The starting design is a 68-residue helical minibinder, and its target is the bacterial RNA polymerase factor sigma-32.

Target sequence: MSQALVTANLPVPSVVGSLDAYISAVHRIPVLSQDEEQSLSRRYNEDEDLASAKKLVMSHLRFVVHVARGYSGYGLQLADLIQEGNIGLMKAVKRFDPDQGVRLVSFAVHWIRAEMHEFILRNWRIVKVATTKAQRKLFFNLRKSKKRLAG

Starting binder sequence: MSPESRRLRERLLSVYRALMESPSDSPELDKEFDDVYDEITELGDEELIDLYYILLFRVDEKRERRQQ

Structure prediction before any mutation:
Amino acid sequence: MSQALVTANLPVPSVVGSLDAYISAVHRIPVLSQDEEQSLSRRYNEDEDLASAKKLVMSHLRFVVHVARGYSGYGLQLADLIQEGNIGLMKAVKRFDPDQGVRLVSFAVHWIRAEMHEFILRNWRIVKVATTKAQRKLFFNLRKSKKRLAG
Amino acid sequence: MSPESRRLRERLLSVYRALMESPSDSPELDKEFDDVYDEITELGDEELIDLYYILLFRVDEKRERRQQ
Repeated sequence: MSQALVTANLPVPSVVGSLDAYISAVHRIPVLSQDEEQSLSRRYNEDEDLASAKKLVMSHLRFVVHVARGYSGYGLQLADLIQEGNIGLMKAVKRFDPDQGVRLVSFAVHWIRAEMHEFILRNWRIVKVATTKAQRKLFFNLRKSKKRLAG
Repeated sequence: MSPESRRLRERLLSVYRALMESPSDSPELDKEFDDVYDEITELGDEELIDLYYILLFRVDEKRERRQQ
């Protein structure tokens, strides 16, 4: 299917080696302005320019890390959550229409969550009886720990 | 923090609070939330970018629960 071809041609969003090194690296990649995002998205949509798709994905890998941290209370490895979220980001980039009046990050958040949610449900169903109350407590505690404001 | 960054932070938090308190979807608030992101990305303030991403995740969570 065409997803395999797209995955094979894009830079690997896989976390290999140190997770801390990965997180540091993706945070050094600048976010895109509205004009840059529009230009790259149009090149990808109109010309199938894979280099443009790569830039769109790379510039949003840091966002996937933020979303994955929101799911850390399910007892799953952060690196695995990031890998699943990166798949969602790639799907979003493939489907993004820059002329619909939203930014890529706002469109992508749904795709990223959906992939992570499916991963959690698959792994949670294997062990679901043992973890429901504890996962709920961890989730509430993360919400109670006050918003992690950058500042 | 620069005066511009402080202004954007206050605007971001104001729009976020309005989104989270709203009982229904508001295209005007959605547009304002997107507009703030455009200004944040033009400014390049790394702390505001990270804050925006945290808040965007929470807004998306609320929208998903409302659809349930």

All structures and effects described here are computed, and none has been confirmed by experiment.

The binder sits on the target through its second and third helices. From helix 2, Tyr37, Asp38 and Thr41 gather around the target's Arg103. Helix 3 lays Tyr53, Leu56 and Phe57 across a largely nonpolar surface that includes the target's Phe63, Val67, Tyr71 and Val105. Acids flank this patch: the binder's Glu46 and Asp50 pair with the target's Arg62, while Asp60 pairs with its Arg113. Each variant is built on the best design so far, called the reference, and is compared with it.

It seems from the prediction that the Leu51 to Met variant binds the target far less strongly than the reference. Neither side chain makes steady target contact from this spot on helix 3. The pose shifts, however, and the binder loses Thr41's hydrogen bond to the target's Arg103 and Phe57's contact with its Gly70. Leucine may help seat the helix indirectly, and it stays.

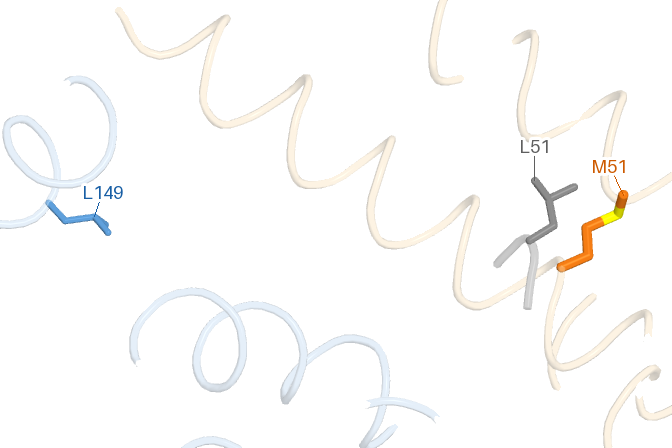
Leu51 to Met near the target's Leu149, with the old side chain in gray, the new one in orange and target residues in blue. These views use one predicted model apiece and draw its polar contacts as dashes; the text goes by what most predictions agree on, which may be fewer bonds.

If you change Arg9 to His in this binder, predicted binding goes down sharply. The position lies on helix 1, and neither residue holds a contact with the target. The binder's Thr41 again loses its hydrogen bond to the target's Arg103, but the contacts do not explain how a remote change costs so much.

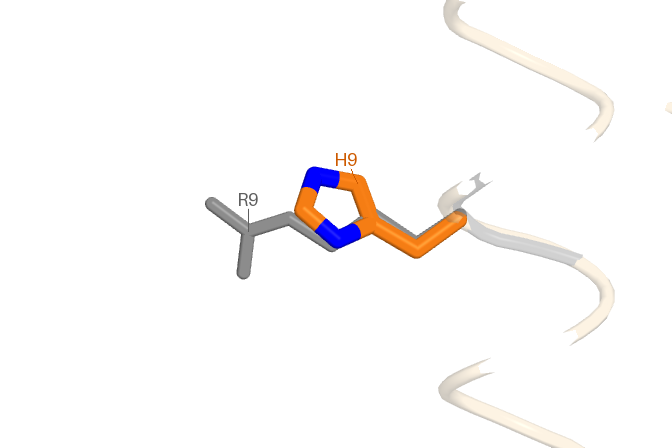
Arg9 to His, with the old binder laid onto the new pose and no target residue close enough to draw.

Honestly, the Tyr53 to Leu mutant looks like a big step backward in the model. From helix 3, tyrosine touches the target's Arg62, Phe63, His66 and Val105. Leucine keeps the first three but misses Val105, and a new contact between the binder's Glu64 and the target's Arg113 does not compensate. The site probably needs the reach and broad face of the ring.

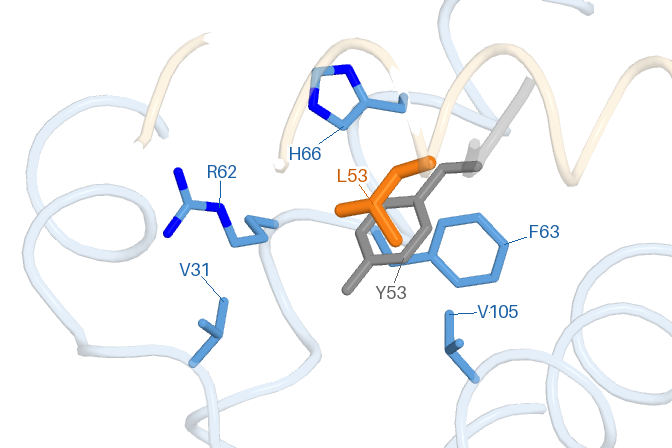
Tyr53 to Leu among the target's Val31, Arg62, Phe63, His66 and Val105.

Where Leu56 is changed to Gln, the binder's predicted affinity falls steeply. Leucine on helix 3 rests against the target's Phe63, Val105 and Ser106, whereas the glutamine variant cannot be placed reliably at all. A polar amide is likely a poor fit here, since it would give up water for mostly greasy neighbors.

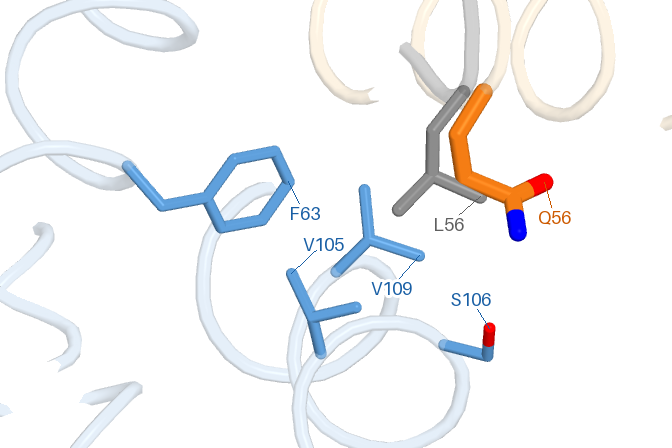
Leu56 to Gln, laid onto the earlier design's pose, beside the target's Phe63, Val105, Ser106 and Val109.

In simulations of the complex, the Glu64 to Asp variant is predicted to bind more favorably than the reference. Glutamate, late in helix 3, hydrogen bonds to the target's His110. Aspartate instead forms salt bridges with Arg113 and Arg148 and a hydrogen bond with Ser145. Elsewhere, the binder's Asp60 and Gln67 reach the target's Arg148, and Asp34 bonds to its Ser106. The shorter acid appears to present the same charge in a better place, and this variant becomes the reference.

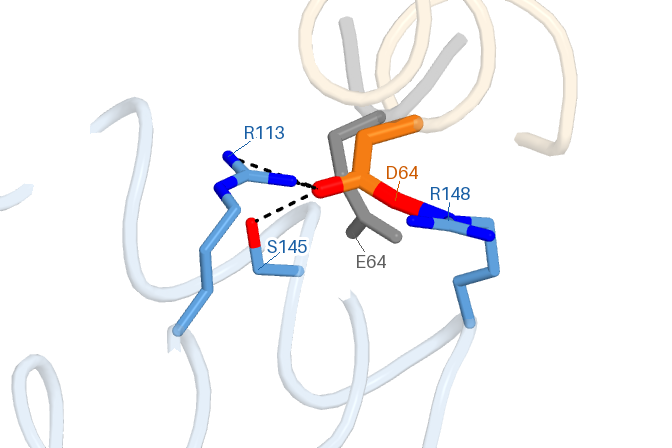
Glu64 to Asp with the target's Arg113, Ser145 and Arg148, the old binder laid onto the new pose.

The Phe57 to Trp variant seems, by computation, to bind less strongly than the reference. Both rings lie on the target's Val67, Gly70 and Tyr71, but tryptophan drops the contact with Arg113. Although the binder's Asp64 now leans on that arginine, Asp60 and Gln67 lose the target's Arg148. The bulkier ring may disturb how this end of helix 3 settles, so phenylalanine stays.

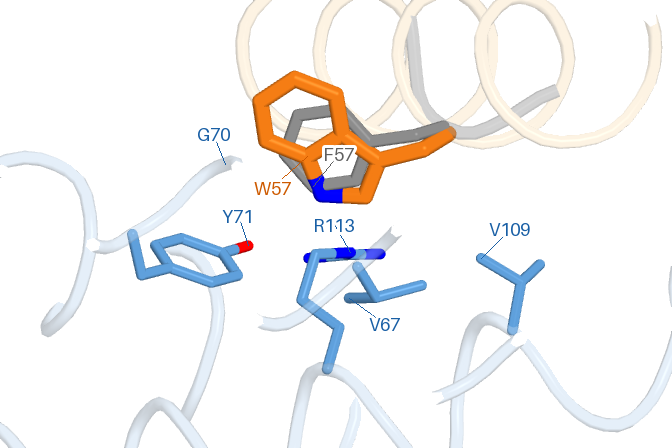
Phe57 to Trp beside the target's Val67, Gly70, Tyr71, Val109 and Arg113.

If you change Asp34 to Leu, Asp38 to Thr and Glu61 to Ala together, predicted binding goes down. On helix 2, Leu34 trades a hydrogen bond to the target's Ser106 for contact with Val102 and Arg103, and Thr38 replaces the salt bridge to Arg103 with a hydrogen bond. On helix 3, Ala61 only grazes the target's Arg113, where glutamate rested. The binder's Asp60 and Asp64 also lose the target's Arg148 and Ser145, respectively. Removing three acids from a basic surface may be costly, but no single change can be blamed.

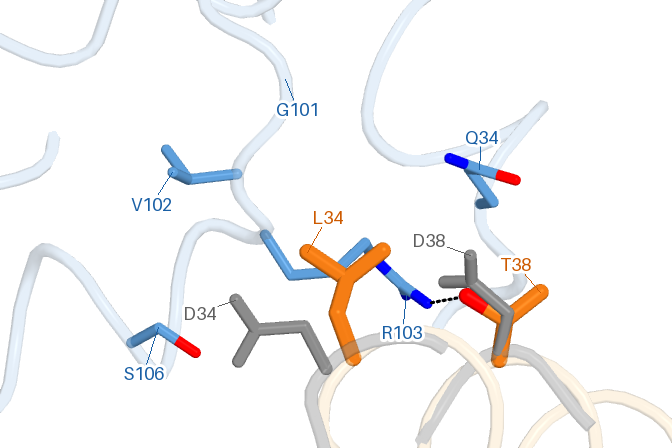
Asp34 to Leu and Asp38 to Thr near the target's Gln34, Gly101, Val102, Arg103 and Ser106.

The Arg63 to Pro mutant looks, frankly, like a large predicted setback. Arginine merely brushes the target's Arg148, yet with proline no dependable binding mode emerges. The likely cause is the backbone: proline lacks the amide hydrogen that a helix needs, and it could distort helix 3 right beside Asp64.

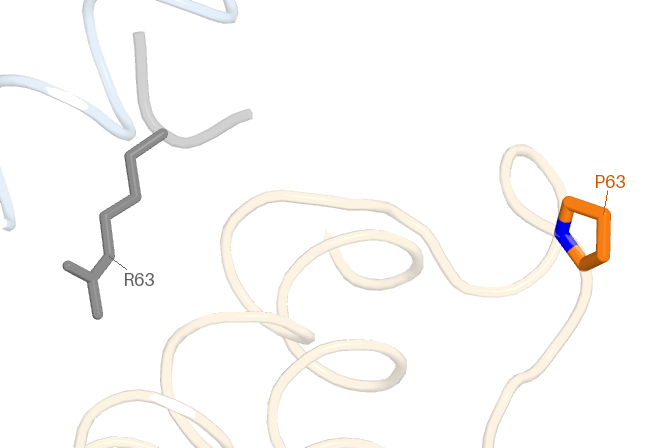
Arg63 to Pro, laid onto the earlier design's pose, with no target residue near enough to show.

Where Asp60 is changed to Thr, modelled affinity climbs. Aspartate on helix 3 touches the target's Val109, hydrogen bonds to His110 and pairs with Arg113 and Arg148. Threonine simply nestles against Val109 and Arg113. Meanwhile, the binder's Glu61 gains a salt bridge to the target's Arg113 and a hydrogen bond to its Tyr71, while Asp64 lets go of Ser145. A methyl-bearing side chain may suit the valine better, with the neighboring acid taking over the charge pairing. Thr60 joins Asp64 in the reference.

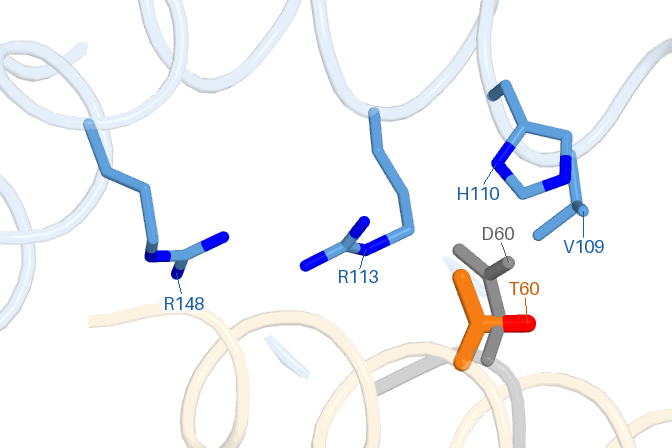
Asp60 to Thr among the target's Val109, His110, Arg113 and Arg148.

In simulations, the variant combining Asp30 to Asn, Asp38 to Asn and Glu46 to Tyr is predicted to bind more favorably than the reference. Position 30 on helix 2 has no steady target contact either way. Asn38 gives up the salt bridge to the target's Arg103 but lies against both Arg103 and Gln34, hydrogen bonding to each. On helix 3, Tyr46 exchanges a salt bridge with the target's Arg62 for packing on Pro30, Val31 and Arg62, plus a hydrogen bond to the Val31 backbone. The credit cannot be divided from this result, and all three changes are carried forward.

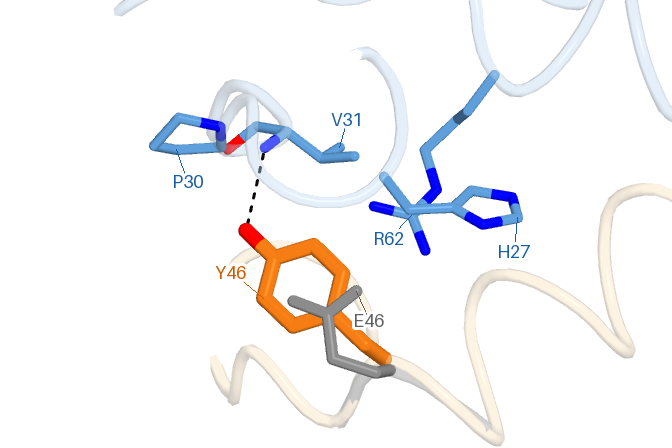
Glu46 to Tyr beside the target's His27, Pro30, Val31 and Arg62.

It seems that the Tyr46 to Asp variant is predicted to bind about as strongly as the reference. The ring's packing and backbone hydrogen bond disappear, and a salt bridge with the target's Arg62 returns. The two ways of engaging this spot appear roughly equivalent, which cautions against crediting tyrosine for the preceding gain. The reference keeps Tyr46.

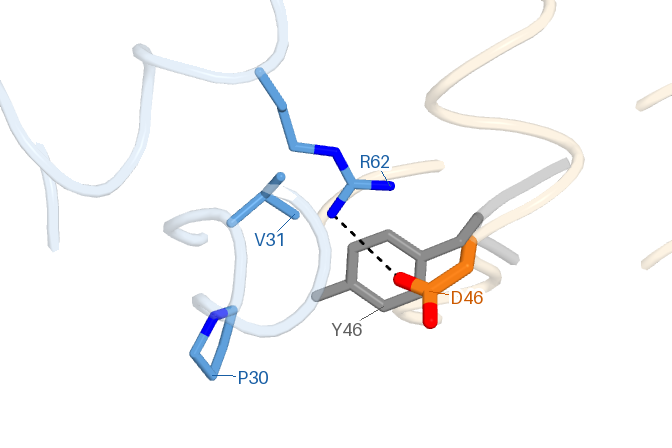
Tyr46 to Asp next to the target's Pro30, Val31 and Arg62.

If you change Tyr37 to Asp, Asp50 to Tyr and Gln68 to Asn, expected binding drops a long way. The model finds no trustworthy placement for this variant. In the reference, Tyr37 lies on the target's Arg103 and Val105, Asp50 pairs with its Arg62 and bonds to His66, and the terminal Gln68 hardly reaches Asn141. The first two changes are the likelier culprits because they remove substantial contacts, though neither is tested alone.

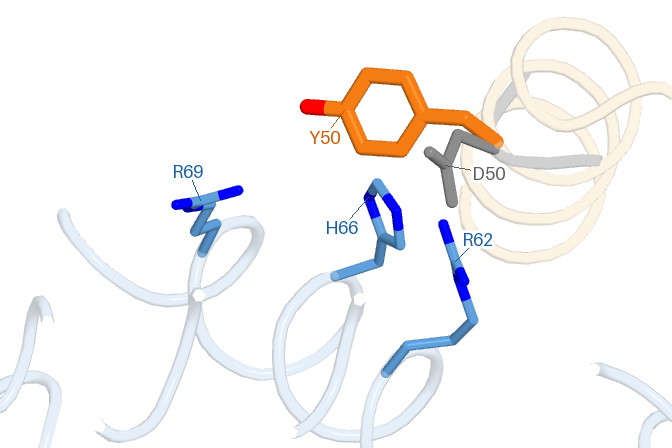
Asp50 to Tyr, laid onto the earlier design's pose, near the target's Arg62, His66 and Arg69.

Honestly, the Ile49 to Leu mutant looks like a wash in the prediction. Both side chains reach from helix 3 to the target's Val31, and leucine also touches Arg62. The spot apparently accepts either shape of medium hydrophobic residue, and an extra contact need not bring a gain. Isoleucine remains.

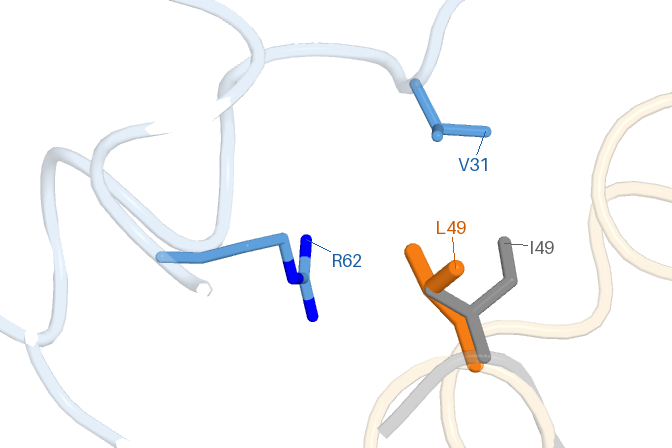
Ile49 to Leu with the target's Val31 and Arg62.

Where Asn38 to Ser, Thr41 to Trp and Phe57 to Thr are combined, predicted affinity slips. Ser38 keeps the hydrogen bonds to the target's Gln34 and Arg103 but loses the packing. Trp41 gives up its bond to Arg103, spreading over the target's Val31, Leu32 and Ser33 and bonding to the Val31 backbone. Thr57 scarcely reaches the target's Phe63 and Val67, and the binder's Glu61 loses both Tyr71 and Arg113. Emptying the space filled by the ring at 57 is a plausible cause, but the other changes could contribute.

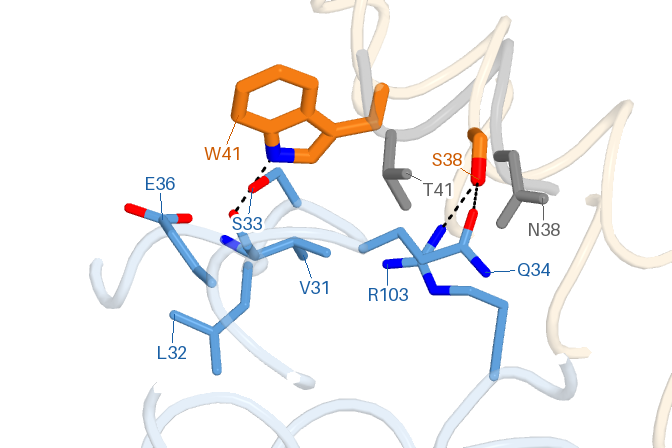
Thr41 to Trp and Asn38 to Ser near the target's Val31, Leu32, Ser33, Gln34, Glu36 and Arg103.

In simulations of the complex, the Tyr46 to Ser variant is expected to bind about as favorably as the reference. Serine leaves the target's Pro30 and Val31 and makes only a hydrogen bond to Arg62. With an aromatic ring, an acid and a small alcohol all performing alike, position 46 looks permissive. Tyrosine is retained.

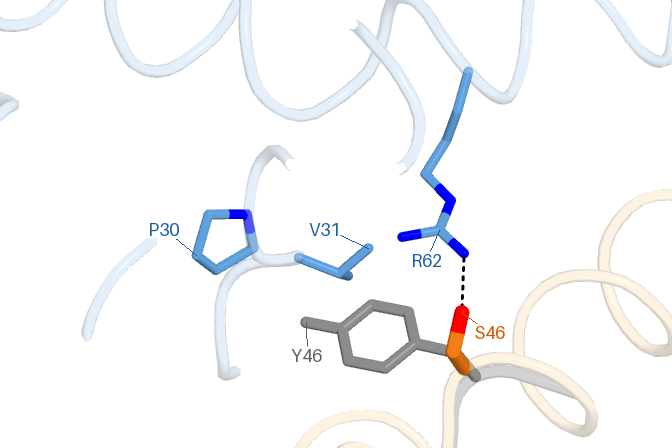
Tyr46 to Ser beside the target's Pro30, Val31 and Arg62.

The variant with Asp50 to Phe, Leu56 to Lys and Glu61 to Asp seems, in the model, to bind far less strongly than the reference. Its position on the target is too uncertain to read contacts from. These helix 3 changes remove the acid facing the target's Arg62 and His66, put a charge where leucine met Phe63 and Val105, and shorten the acid serving Tyr71 and Arg113. Trouble with lysine would agree with the glutamine result at 56, but the three effects cannot be separated.

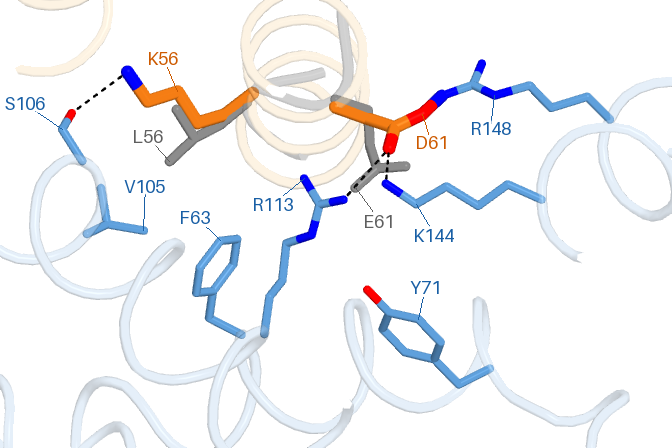
Glu61 to Asp and Leu56 to Lys with the target's Phe63, Tyr71, Val105, Ser106, Arg113, Lys144 and Arg148.

If you change Asn38 to His, Tyr53 to His and Arg65 to His, computed binding goes down steeply. Again, no reliable complex is obtained. Arg65 has no steady target contact to lose, whereas Asn38 holds the target's Gln34 and Arg103, and Tyr53 spans the central patch. Histidine may be too short and polar for position 53, consistent with the poor showing of the smaller leucine, though this variant cannot establish that.

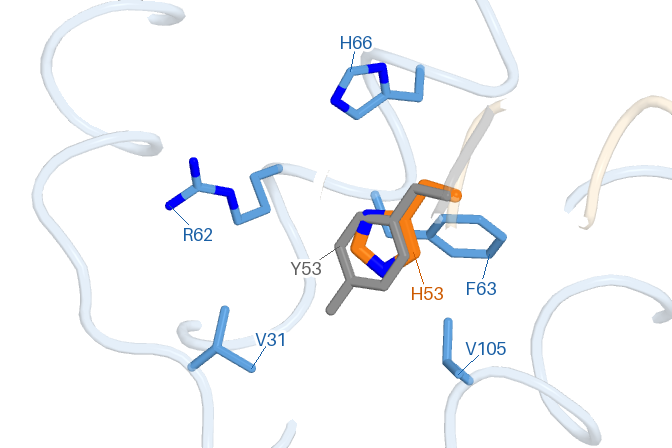
Tyr53 to His, laid onto the earlier design's pose, among the target's Val31, Arg62, Phe63, His66 and Val105.

Honestly, the Asn38 to Leu mutant looks like a step backward in the prediction. Leucine still touches the target's Gln34 but loses Arg103 and both hydrogen bonds, and the binder's Thr41 comes away from the target's Val31. Since the two side chains are similar in size, the amide's ability to hydrogen bond is probably what this site values. Asparagine stays.

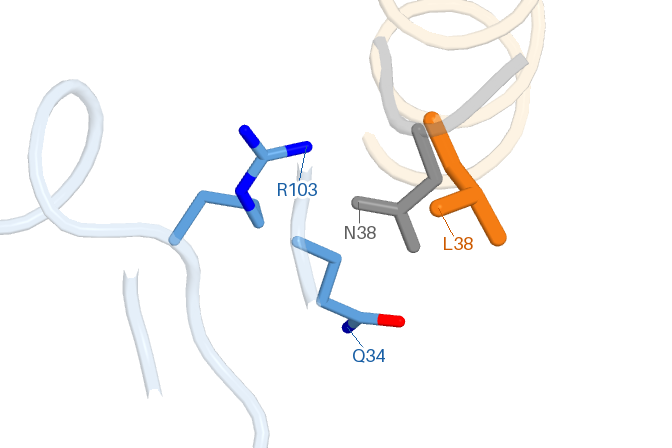
Asn38 to Leu with the target's Gln34 and Arg103.

The best design overall carries Asp30 to Asn, Asp38 to Asn, Glu46 to Tyr, Asp60 to Thr and Glu64 to Asp. It is predicted to bind far better than the starting design, with a confidently modelled interface.

Final binder sequence: MSPESRRLRERLLSVYRALMESPSDSPELNKEFDDVYNEITELGDYELIDLYYILLFRVTEKRDRRQQ

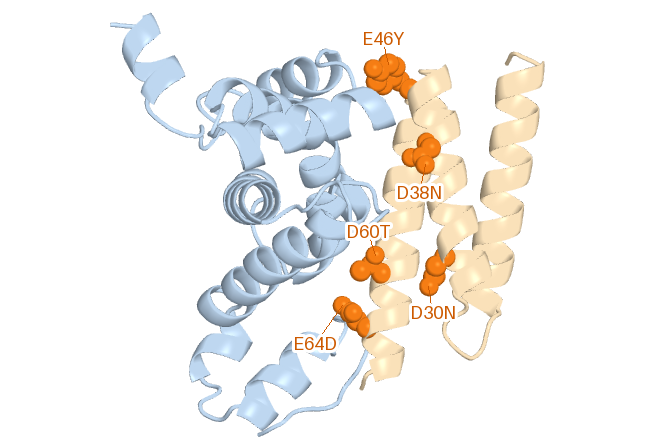
The whole final complex, with the target in pale blue, the binder in pale orange and the side chains that differ from the start as orange spheres.

The predictions favor a binder with a well-fitted hydrophobic center on helix 3. That means a large ring at Tyr53 spanning the target's Arg62, Phe63, His66 and Val105, a nonpolar Leu56 against its Phe63 and Val105, and Phe57 over its Val67, Gly70 and Tyr71, where tryptophan does worse. Around the target's Arg113, they favor a small, neutral Thr60 and a short acid at 64, with Glu61 supplying another salt bridge.

On helix 2, a hydrogen-bonding residue such as Asn38 suits the target's Gln34 and Arg103. The binder's Tyr37, Thr41 and Asp50 also make contacts that look worth keeping, although they were changed only in combinations. Position 46 accepts varied side chains, and 49 takes isoleucine or leucine. The predictions argue against shrinking Tyr53, making position 56 polar, making 38 hydrophobic or putting proline into helix 3. They also advise care away from the interface, since changes at Arg9 and Leu51 are costly even without steady target contacts.